Biochemist: A tryptophan sits on a helix at this site on acylphosphatase from Lactobacillus johnsonii, facing a 72-residue minibinder.

The target sequence is MKTVTMRVTGLVQGVGFRWTTQMIAQELGITGTVKNNPDGSVSIVAQGDELPLEHFIKKIKASPSVAAHVDHVDLKIIPNTEKFTRFSVVY

The starting binder is SVVSEFKRKFFDENMPDETFYKEMKSLLKLFDEEGKELGKKFEDFSEKTKFAIRFAKWFIKKYEKEQKEANQ

Structure prediction before any mutation:
């Protein structure tokens, strides 16, 4: 089990990005959070097994909606200090 | 309306229906591909994903009918 953070920049707010991210995470068994940041970027915390998590990251980088355009993903592996039981959209 | 509420919650409440139509088609393509990659049929998806797929299909059908009638 790994935990990663992703700061996603581009045209990623108001385009269904959080909704499709949540659905993809649920199908892959990924837990964590997604939220819009005040600067227009999106922050993701994703926790799961290595292979599903790599699949999740790949899908985010490829942009999960046609209206969204992902310019950059700043990805960091962080300690498993918090356990997530679901994948939530937070505000 | 149901569509306006859905747009407000997840998209832009002022998103044009043409753009939303493209998003709904993209959603169906996304989950068709995910189903193949994960070995999942429709009934194997989560309830949220099943709802989203059914809603997308409903909206696409509605929009295409409206476009056909507008062109007559």
């Amino acid at each position: 089990m790994k935990t990663v953070t992703m700061r996603v920049t581009g045209l990623v707010q108001g385009v269904g990005f959080r909704w499709t991210t949540q659905m993809i995470a649920q199908e892959l068994g990924i837990t964590g959070t997604v939220k819009n940041n005040p600067d227009g970027s999106v922050s993701i915390v994703a926790q799961g097994d290595e292979l599903p998590l790599e699949h999740f990251i790949k899908k985010i980088k490829a942009s999960p909606s046609v209206a969204a355009h992902v310019d950059h993903v700043d990805l960091k592996i962080i300690p498993n200090t918090e356990k997530f039981t679901r994948f939530s959209v937070v505000y | 309306s149901v569509v306006s509420e859905f747009k407000r919650k997840f998209f832009d409440e002022n998103m044009p229906d043409e753009t939303f139509y493209k998003e709904m088609k993209s959603l169906l393509k996304l989950f068709d591909e995910e189903g193949k990659e994960l070995g999942k049929k429709f009934e194997d998806f989560s309830e949220k994903t099943k709802f989203a797929i059914r809603f997308a299909k409903w909206f696409i059908k509605k929009y295409e009918k409206e476009q056909k009638e507008a062109n007559q």

How should I read the substitutions in this binder?

Structural biologist: The structures and the direction of every binding change are computed, with no measurement to confirm them. Each step is compared with the incumbent, the best design so far.

Biochemist: What does Glu37Gln do in the binder's second helix?

Structural biologist: It is expected to hurt. Glu37 rests against the target's His55, hydrogen-bonds to it and forms a salt bridge with Lys59. The variant has no reliable pose. Glutamine keeps the size but drops the charge, so the salt bridge probably matters.

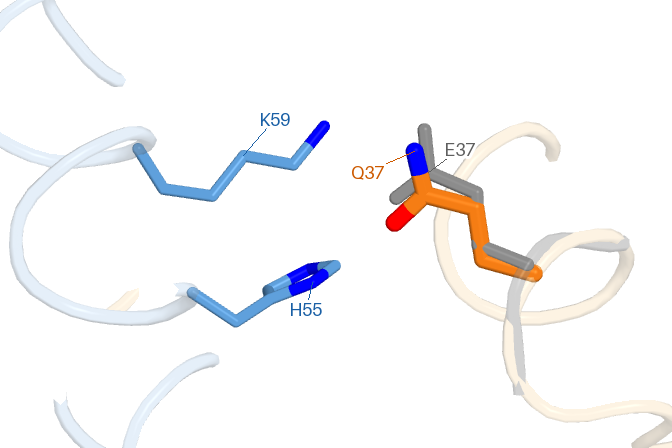
Glu37Gln overlaid on the earlier pose, with the old side chain gray, the new one orange, and target His55 and Lys59 blue. Dashes in these pictures mark polar contacts in a single prediction; the text follows the consensus of the predictions, so the two can differ.

Biochemist: And Leu38Lys, next door?

Structural biologist: That makes a far poorer predicted binder. Leu38 lies against the target's Glu27 and Leu28, and the lysine variant cannot be placed with confidence. Despite the nearby acid, this spot seems to need a nonpolar side chain.

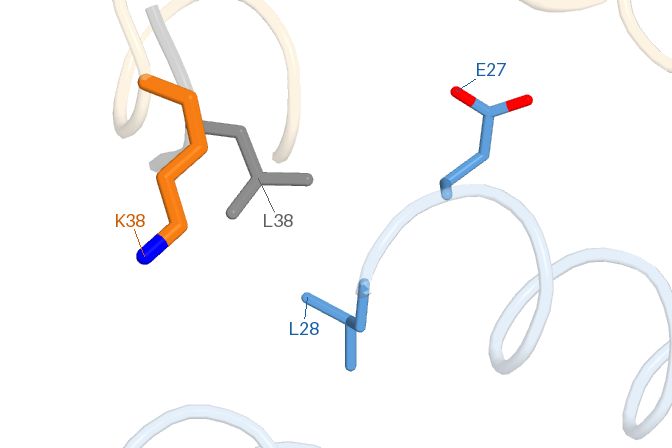
Leu38Lys beside target Glu27 and Leu28.

Biochemist: What about Thr49Arg, in the third helix?

Structural biologist: It is expected to hurt badly. Thr49 touches and hydrogen-bonds to the target's Glu27, while arginine leaves the binding mode uncertain. It could pair with glutamate in principle, but is probably too long here.

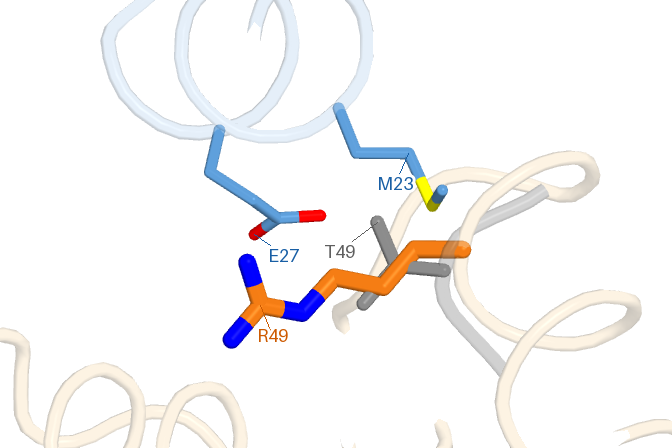
Thr49Arg with target Met23 and Glu27.

Biochemist: How does Leu27Ile fare in the second helix?

Structural biologist: It is expected to help, and joins the incumbent. Both side chains meet the target's Trp19, and the binder's Lys48 gains contact with target Met23. Isoleucine branches closer to the backbone, which may adjust how the helices sit together.

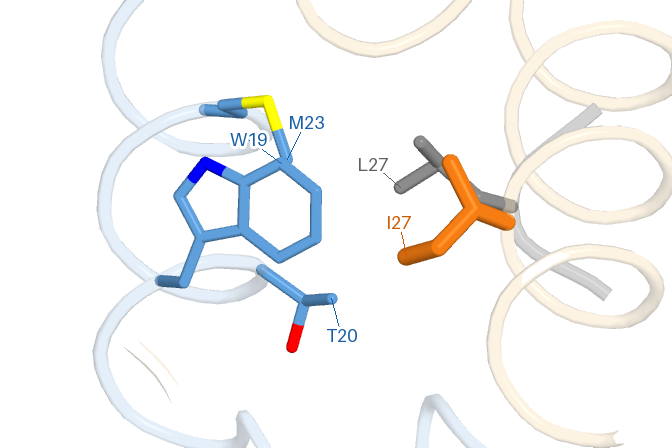
Leu27Ile near target Trp19, Thr20 and Met23.

Biochemist: What happens with Lys48Asp, in the third helix?

Structural biologist: On this incumbent, it gives a much poorer predicted binder. Lys48 runs along the target's Gln22, Met23 and Gln26, and no dependable pose emerges with aspartate. Those contacts alone do not establish why.

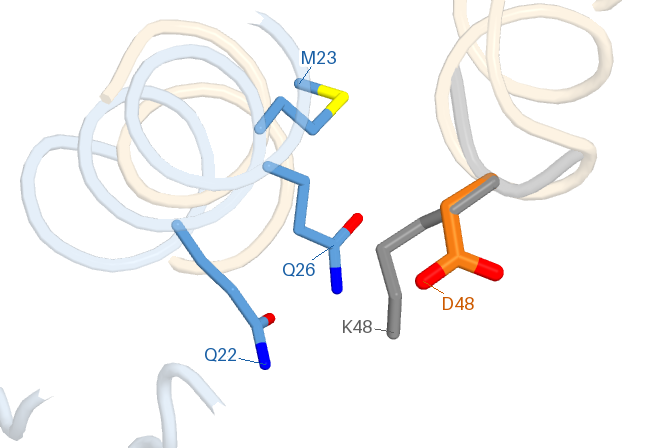
Lys48Asp overlaid on the earlier pose, with target Gln22, Met23 and Gln26.

Biochemist: And Ala52Trp, a turn further along?

Structural biologist: It is expected to hurt severely. Ala52 tucks against the target's Trp19 and Met23, and the variant finds no convincing placement. An indole ring probably cannot fit where a methyl group sits.

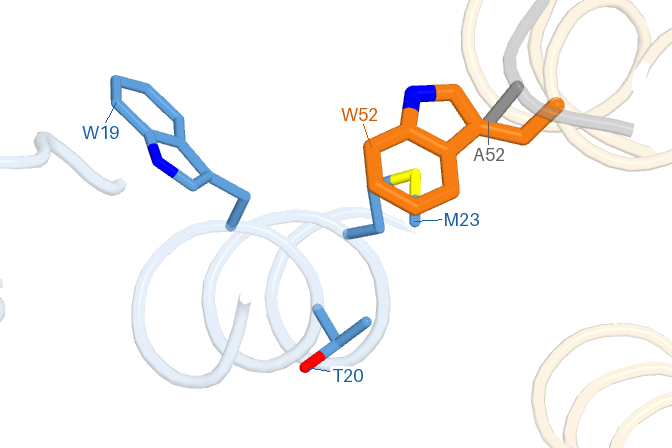
Ala52Trp facing target Trp19, Thr20 and Met23.

Biochemist: What does Leu30Tyr do in the second helix?

Structural biologist: Predicted binding is about the same, so leucine stays. Tyrosine keeps the contacts with target Thr20 and Ile24 and also reaches Lys59 and Pro64. However, binder Ile27 loses target Trp19, and binder Glu34 loses target Lys59, so the gains and losses may cancel.

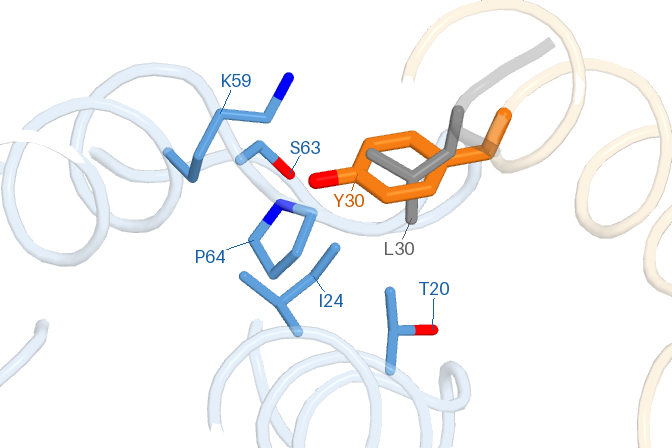
Leu30Tyr among target Thr20, Ile24, Lys59 and Pro64.

Biochemist: And its neighbor, Phe31Val?

Structural biologist: The result is a far poorer predicted binder. Phe31 presses on the target's Met23, and with valine the pose is uncertain. Aromatic rings pack well against methionine, and valine is probably too short to fill that space.

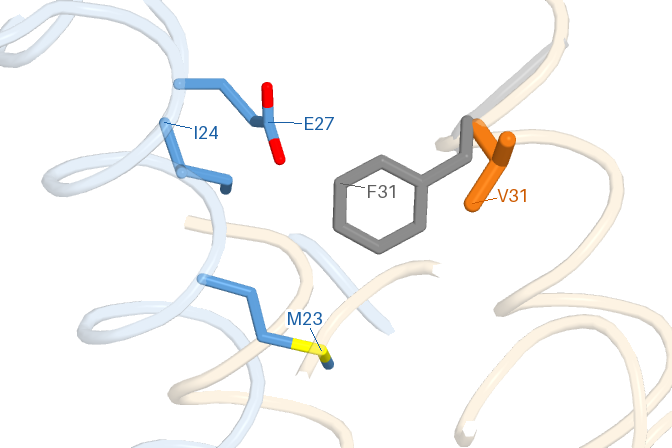
Phe31Val overlaid on the earlier pose, with target Met23, Ile24 and Glu27.

Biochemist: How about Ser26Met, earlier in that helix?

Structural biologist: It is expected to hurt. Ser26 touches the target's Val66 and hydrogen-bonds to its backbone. Methionine keeps only the packing. Binder Glu23 gains contact with that valine, but binder Lys48 loses target Met23. A small side chain may fit better against this target loop.

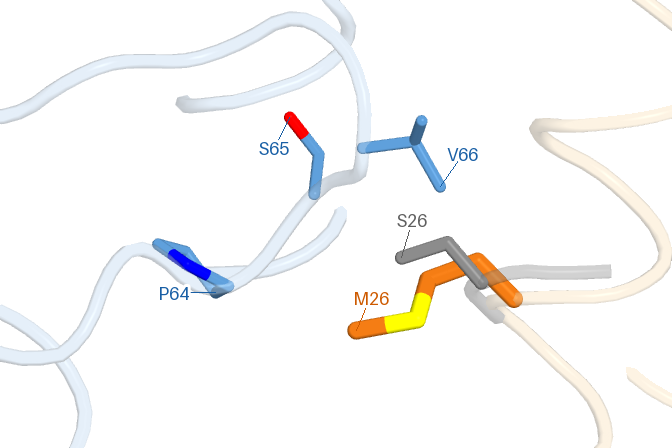
Ser26Met beside target Pro64, Ser65 and Val66.

Biochemist: What comes of Glu23Tyr, a turn before it?

Structural biologist: Little change is predicted, and the incumbent stands. Glu23 hydrogen-bonds to the target's Ser65 and the backbone of Ala67. Tyrosine loses these bonds but still leans on that alanine, while binder Lys48 loses target Met23. The bonds appear dispensable, perhaps because water competes for them.

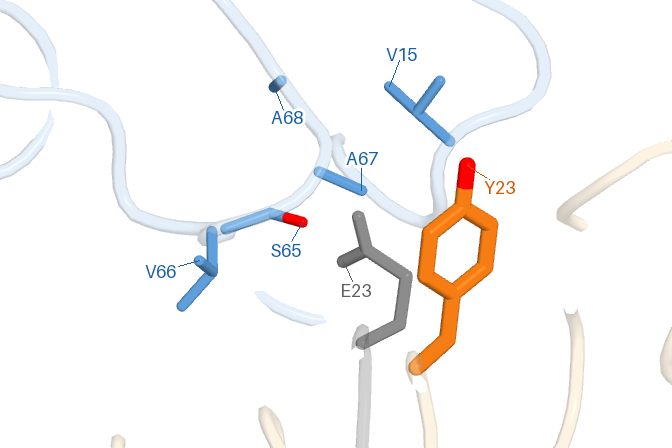
Glu23Tyr with target Ser65, Val66 and Ala67.

Biochemist: And Glu34Leu, also in the second helix?

Structural biologist: This is a better predicted binder and becomes the incumbent, with Ile27 retained. Glu34 hydrogen-bonds to the target's His55 and touches Lys59, whereas leucine lies against target Glu27. Binder Lys48 also draws away from target Gln22 and Met23. Replacing an acid near the target's glutamate may ease repulsion and make burial cheaper.

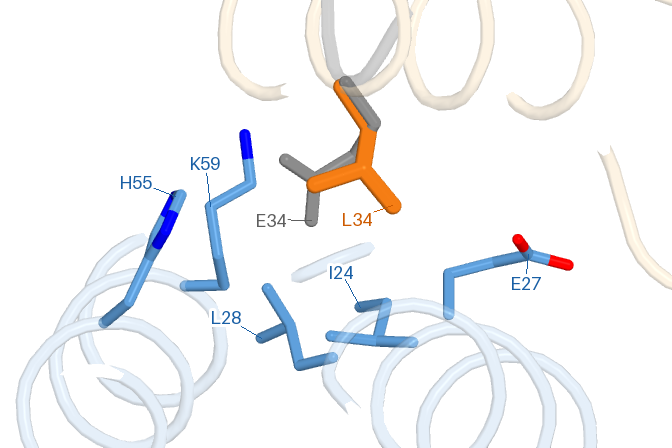
Glu34Leu among target Ile24, Glu27, Leu28, His55 and Lys59.

Biochemist: What does Ser26Lys do on that design?

Structural biologist: It is expected to hurt. Lysine touches target Ser65 and Val66 but lacks serine's backbone hydrogen bond. Binder Glu23 trades its bond to target Ser65 for one to the Val66 backbone, and binder Lys9 gains a backbone bond to target Arg18. As with methionine, extra length may be the trouble.

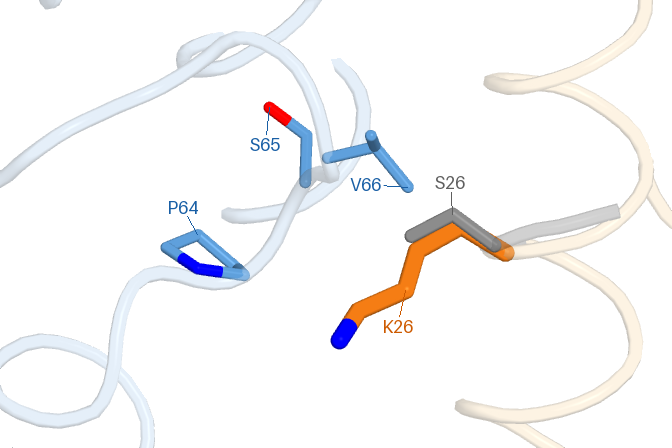
Ser26Lys beside target Pro64, Ser65 and Val66.

Biochemist: What about Lys48Gly?

Structural biologist: Predicted binding hardly moves, so lysine stays. In this incumbent, Lys48 only grazes the target's Gln22, Met23 and Gln26, and glycine just brushes Met23. There seems to be little packing to lose.

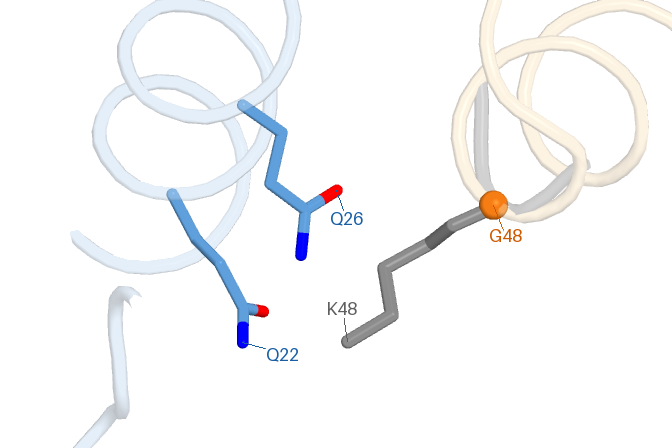
Lys48Gly near target Gln22 and Gln26.

Biochemist: And Asp12Tyr, in the loop after the first helix?

Structural biologist: It is expected to be neutral and is not kept. Either residue merely skims the target's Gly14, so the ring apparently finds nothing to grip. Elsewhere, binder Lys9 gains a backbone bond to target Arg18, and binder Glu23 loses its bond to target Ser65.

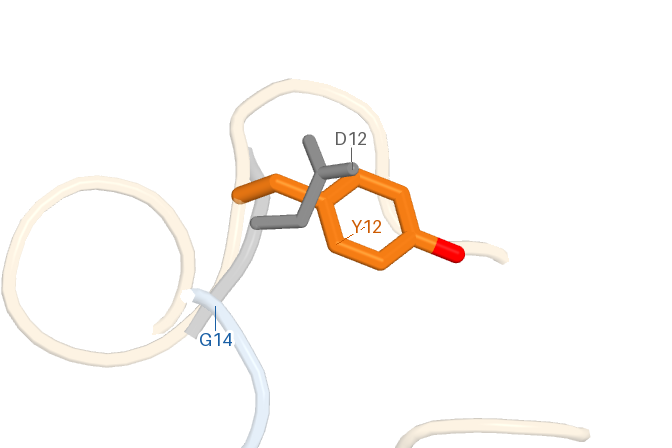
Asp12Tyr next to target Gly14.

Biochemist: How does Lys48Asp fare on the present incumbent?

Structural biologist: This time predicted binding is about level, and the incumbent holds. Where lysine makes only glancing contact, aspartate touches and hydrogen-bonds to target Gln26. Binder Glu23 and Ser26 lose their bonds to target Ser65 and Val66, respectively. Only Glu34Leu separates this step from the earlier one, so the cost of aspartate appears to depend on the surrounding design.

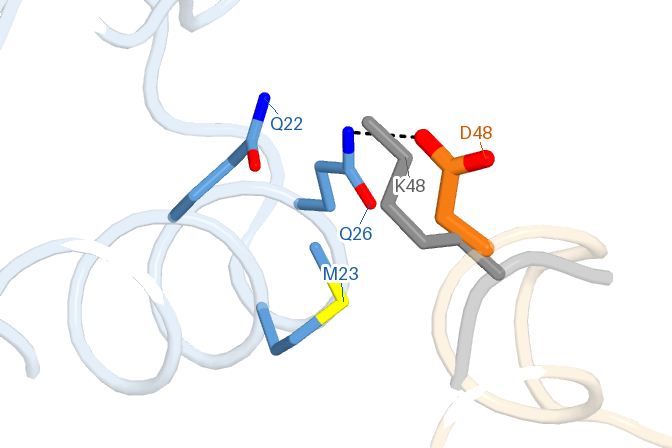
Lys48Asp with target Gln22, Met23 and Gln26.

Biochemist: What does Phe10His do in the first helix?

Structural biologist: It is expected to help, and is carried forward. Histidine preserves both the packing against target Trp19 and the main-chain hydrogen bond with Gly16. Binder Lys48 settles onto target Met23 and Gln26, while binder Ser26 loses its bond to target Val66. A smaller, more polar ring may suit this spot, though its unchanged contacts do not explain the gain.

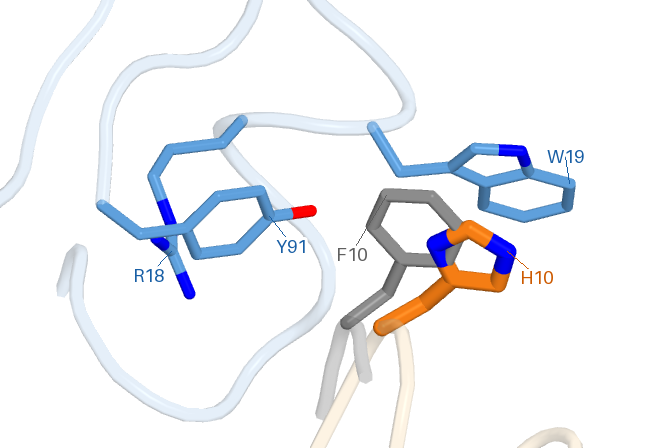
Phe10His near target Arg18, Trp19 and Tyr91.

Biochemist: And Phe11Leu, beside it?

Structural biologist: That is a poorer predicted binder. Phe11 covers the target's Val15, Gly16 and Trp19, but leucine reaches only Gly16. Binder His10 loses its main-chain bond, and binder Leu38 and Lys48 each lose some packing. New contacts from binder Met24 to target Trp19 and binder Ser26 to target Val66 apparently cannot replace the broad ring.

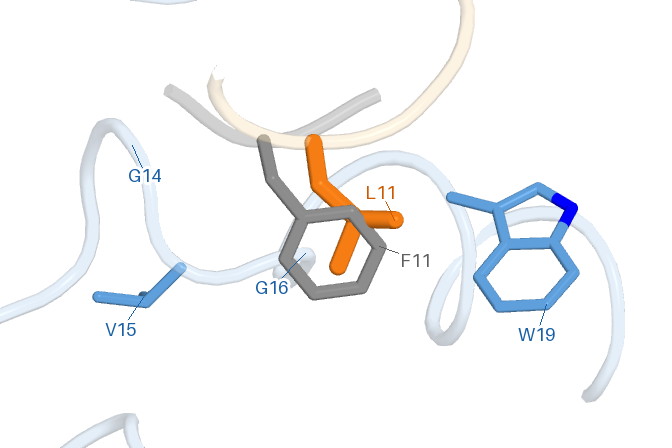
Phe11Leu with target Gly14, Val15, Gly16 and Trp19.

Biochemist: Which design comes out best overall?

Structural biologist: The one carrying Leu27Ile, Glu34Leu and Phe10His. It is a far better predicted binder than the start, with a confidently modelled interface.

Its sequence is SVVSEFKRKHFDENMPDETFYKEMKSILKLFDELGKELGKKFEDFSEKTKFAIRFAKWFIKKYEKEQKEANQ

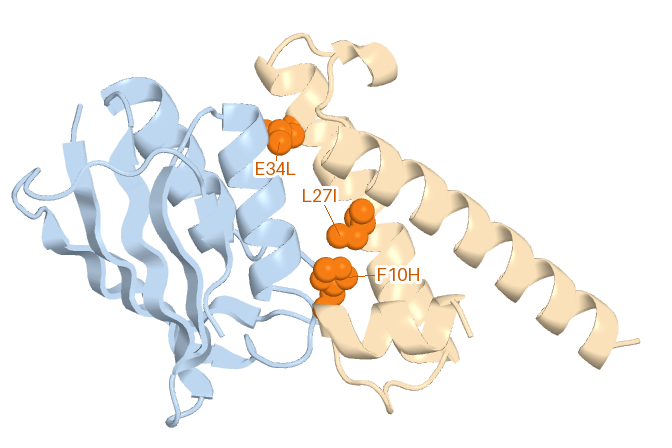
The final complex, with the target pale blue, the binder pale orange, and the side chains changed by Phe10His, Leu27Ile and Glu34Leu as orange spheres.

Biochemist: So what does this target want from a binder?

Structural biologist: The predictions favor a close fit around the target's Trp19 and Met23. On the binder, that means histidine at 10, phenylalanine at 11 and 31, isoleucine at 27 and a tiny side chain at 52. Around target Glu27, they favor binder leucines at 34 and 38 and a compact hydrogen-bonding residue at 49, alongside polar contacts from binder Lys40 and Ser46, which no step tests. They also favor an acid at binder position 37, facing target His55 and Lys59, and a small residue at 26, facing target Val66.

Binder positions 12, 23 and 30 accept tyrosine without predicted gain, and 48 is tolerant once Leu34 is present. The predictions argue against shrinking the rings at 11 or 31, adding bulk at 26, 49 or 52, neutralizing 37, or putting a positive charge at 38.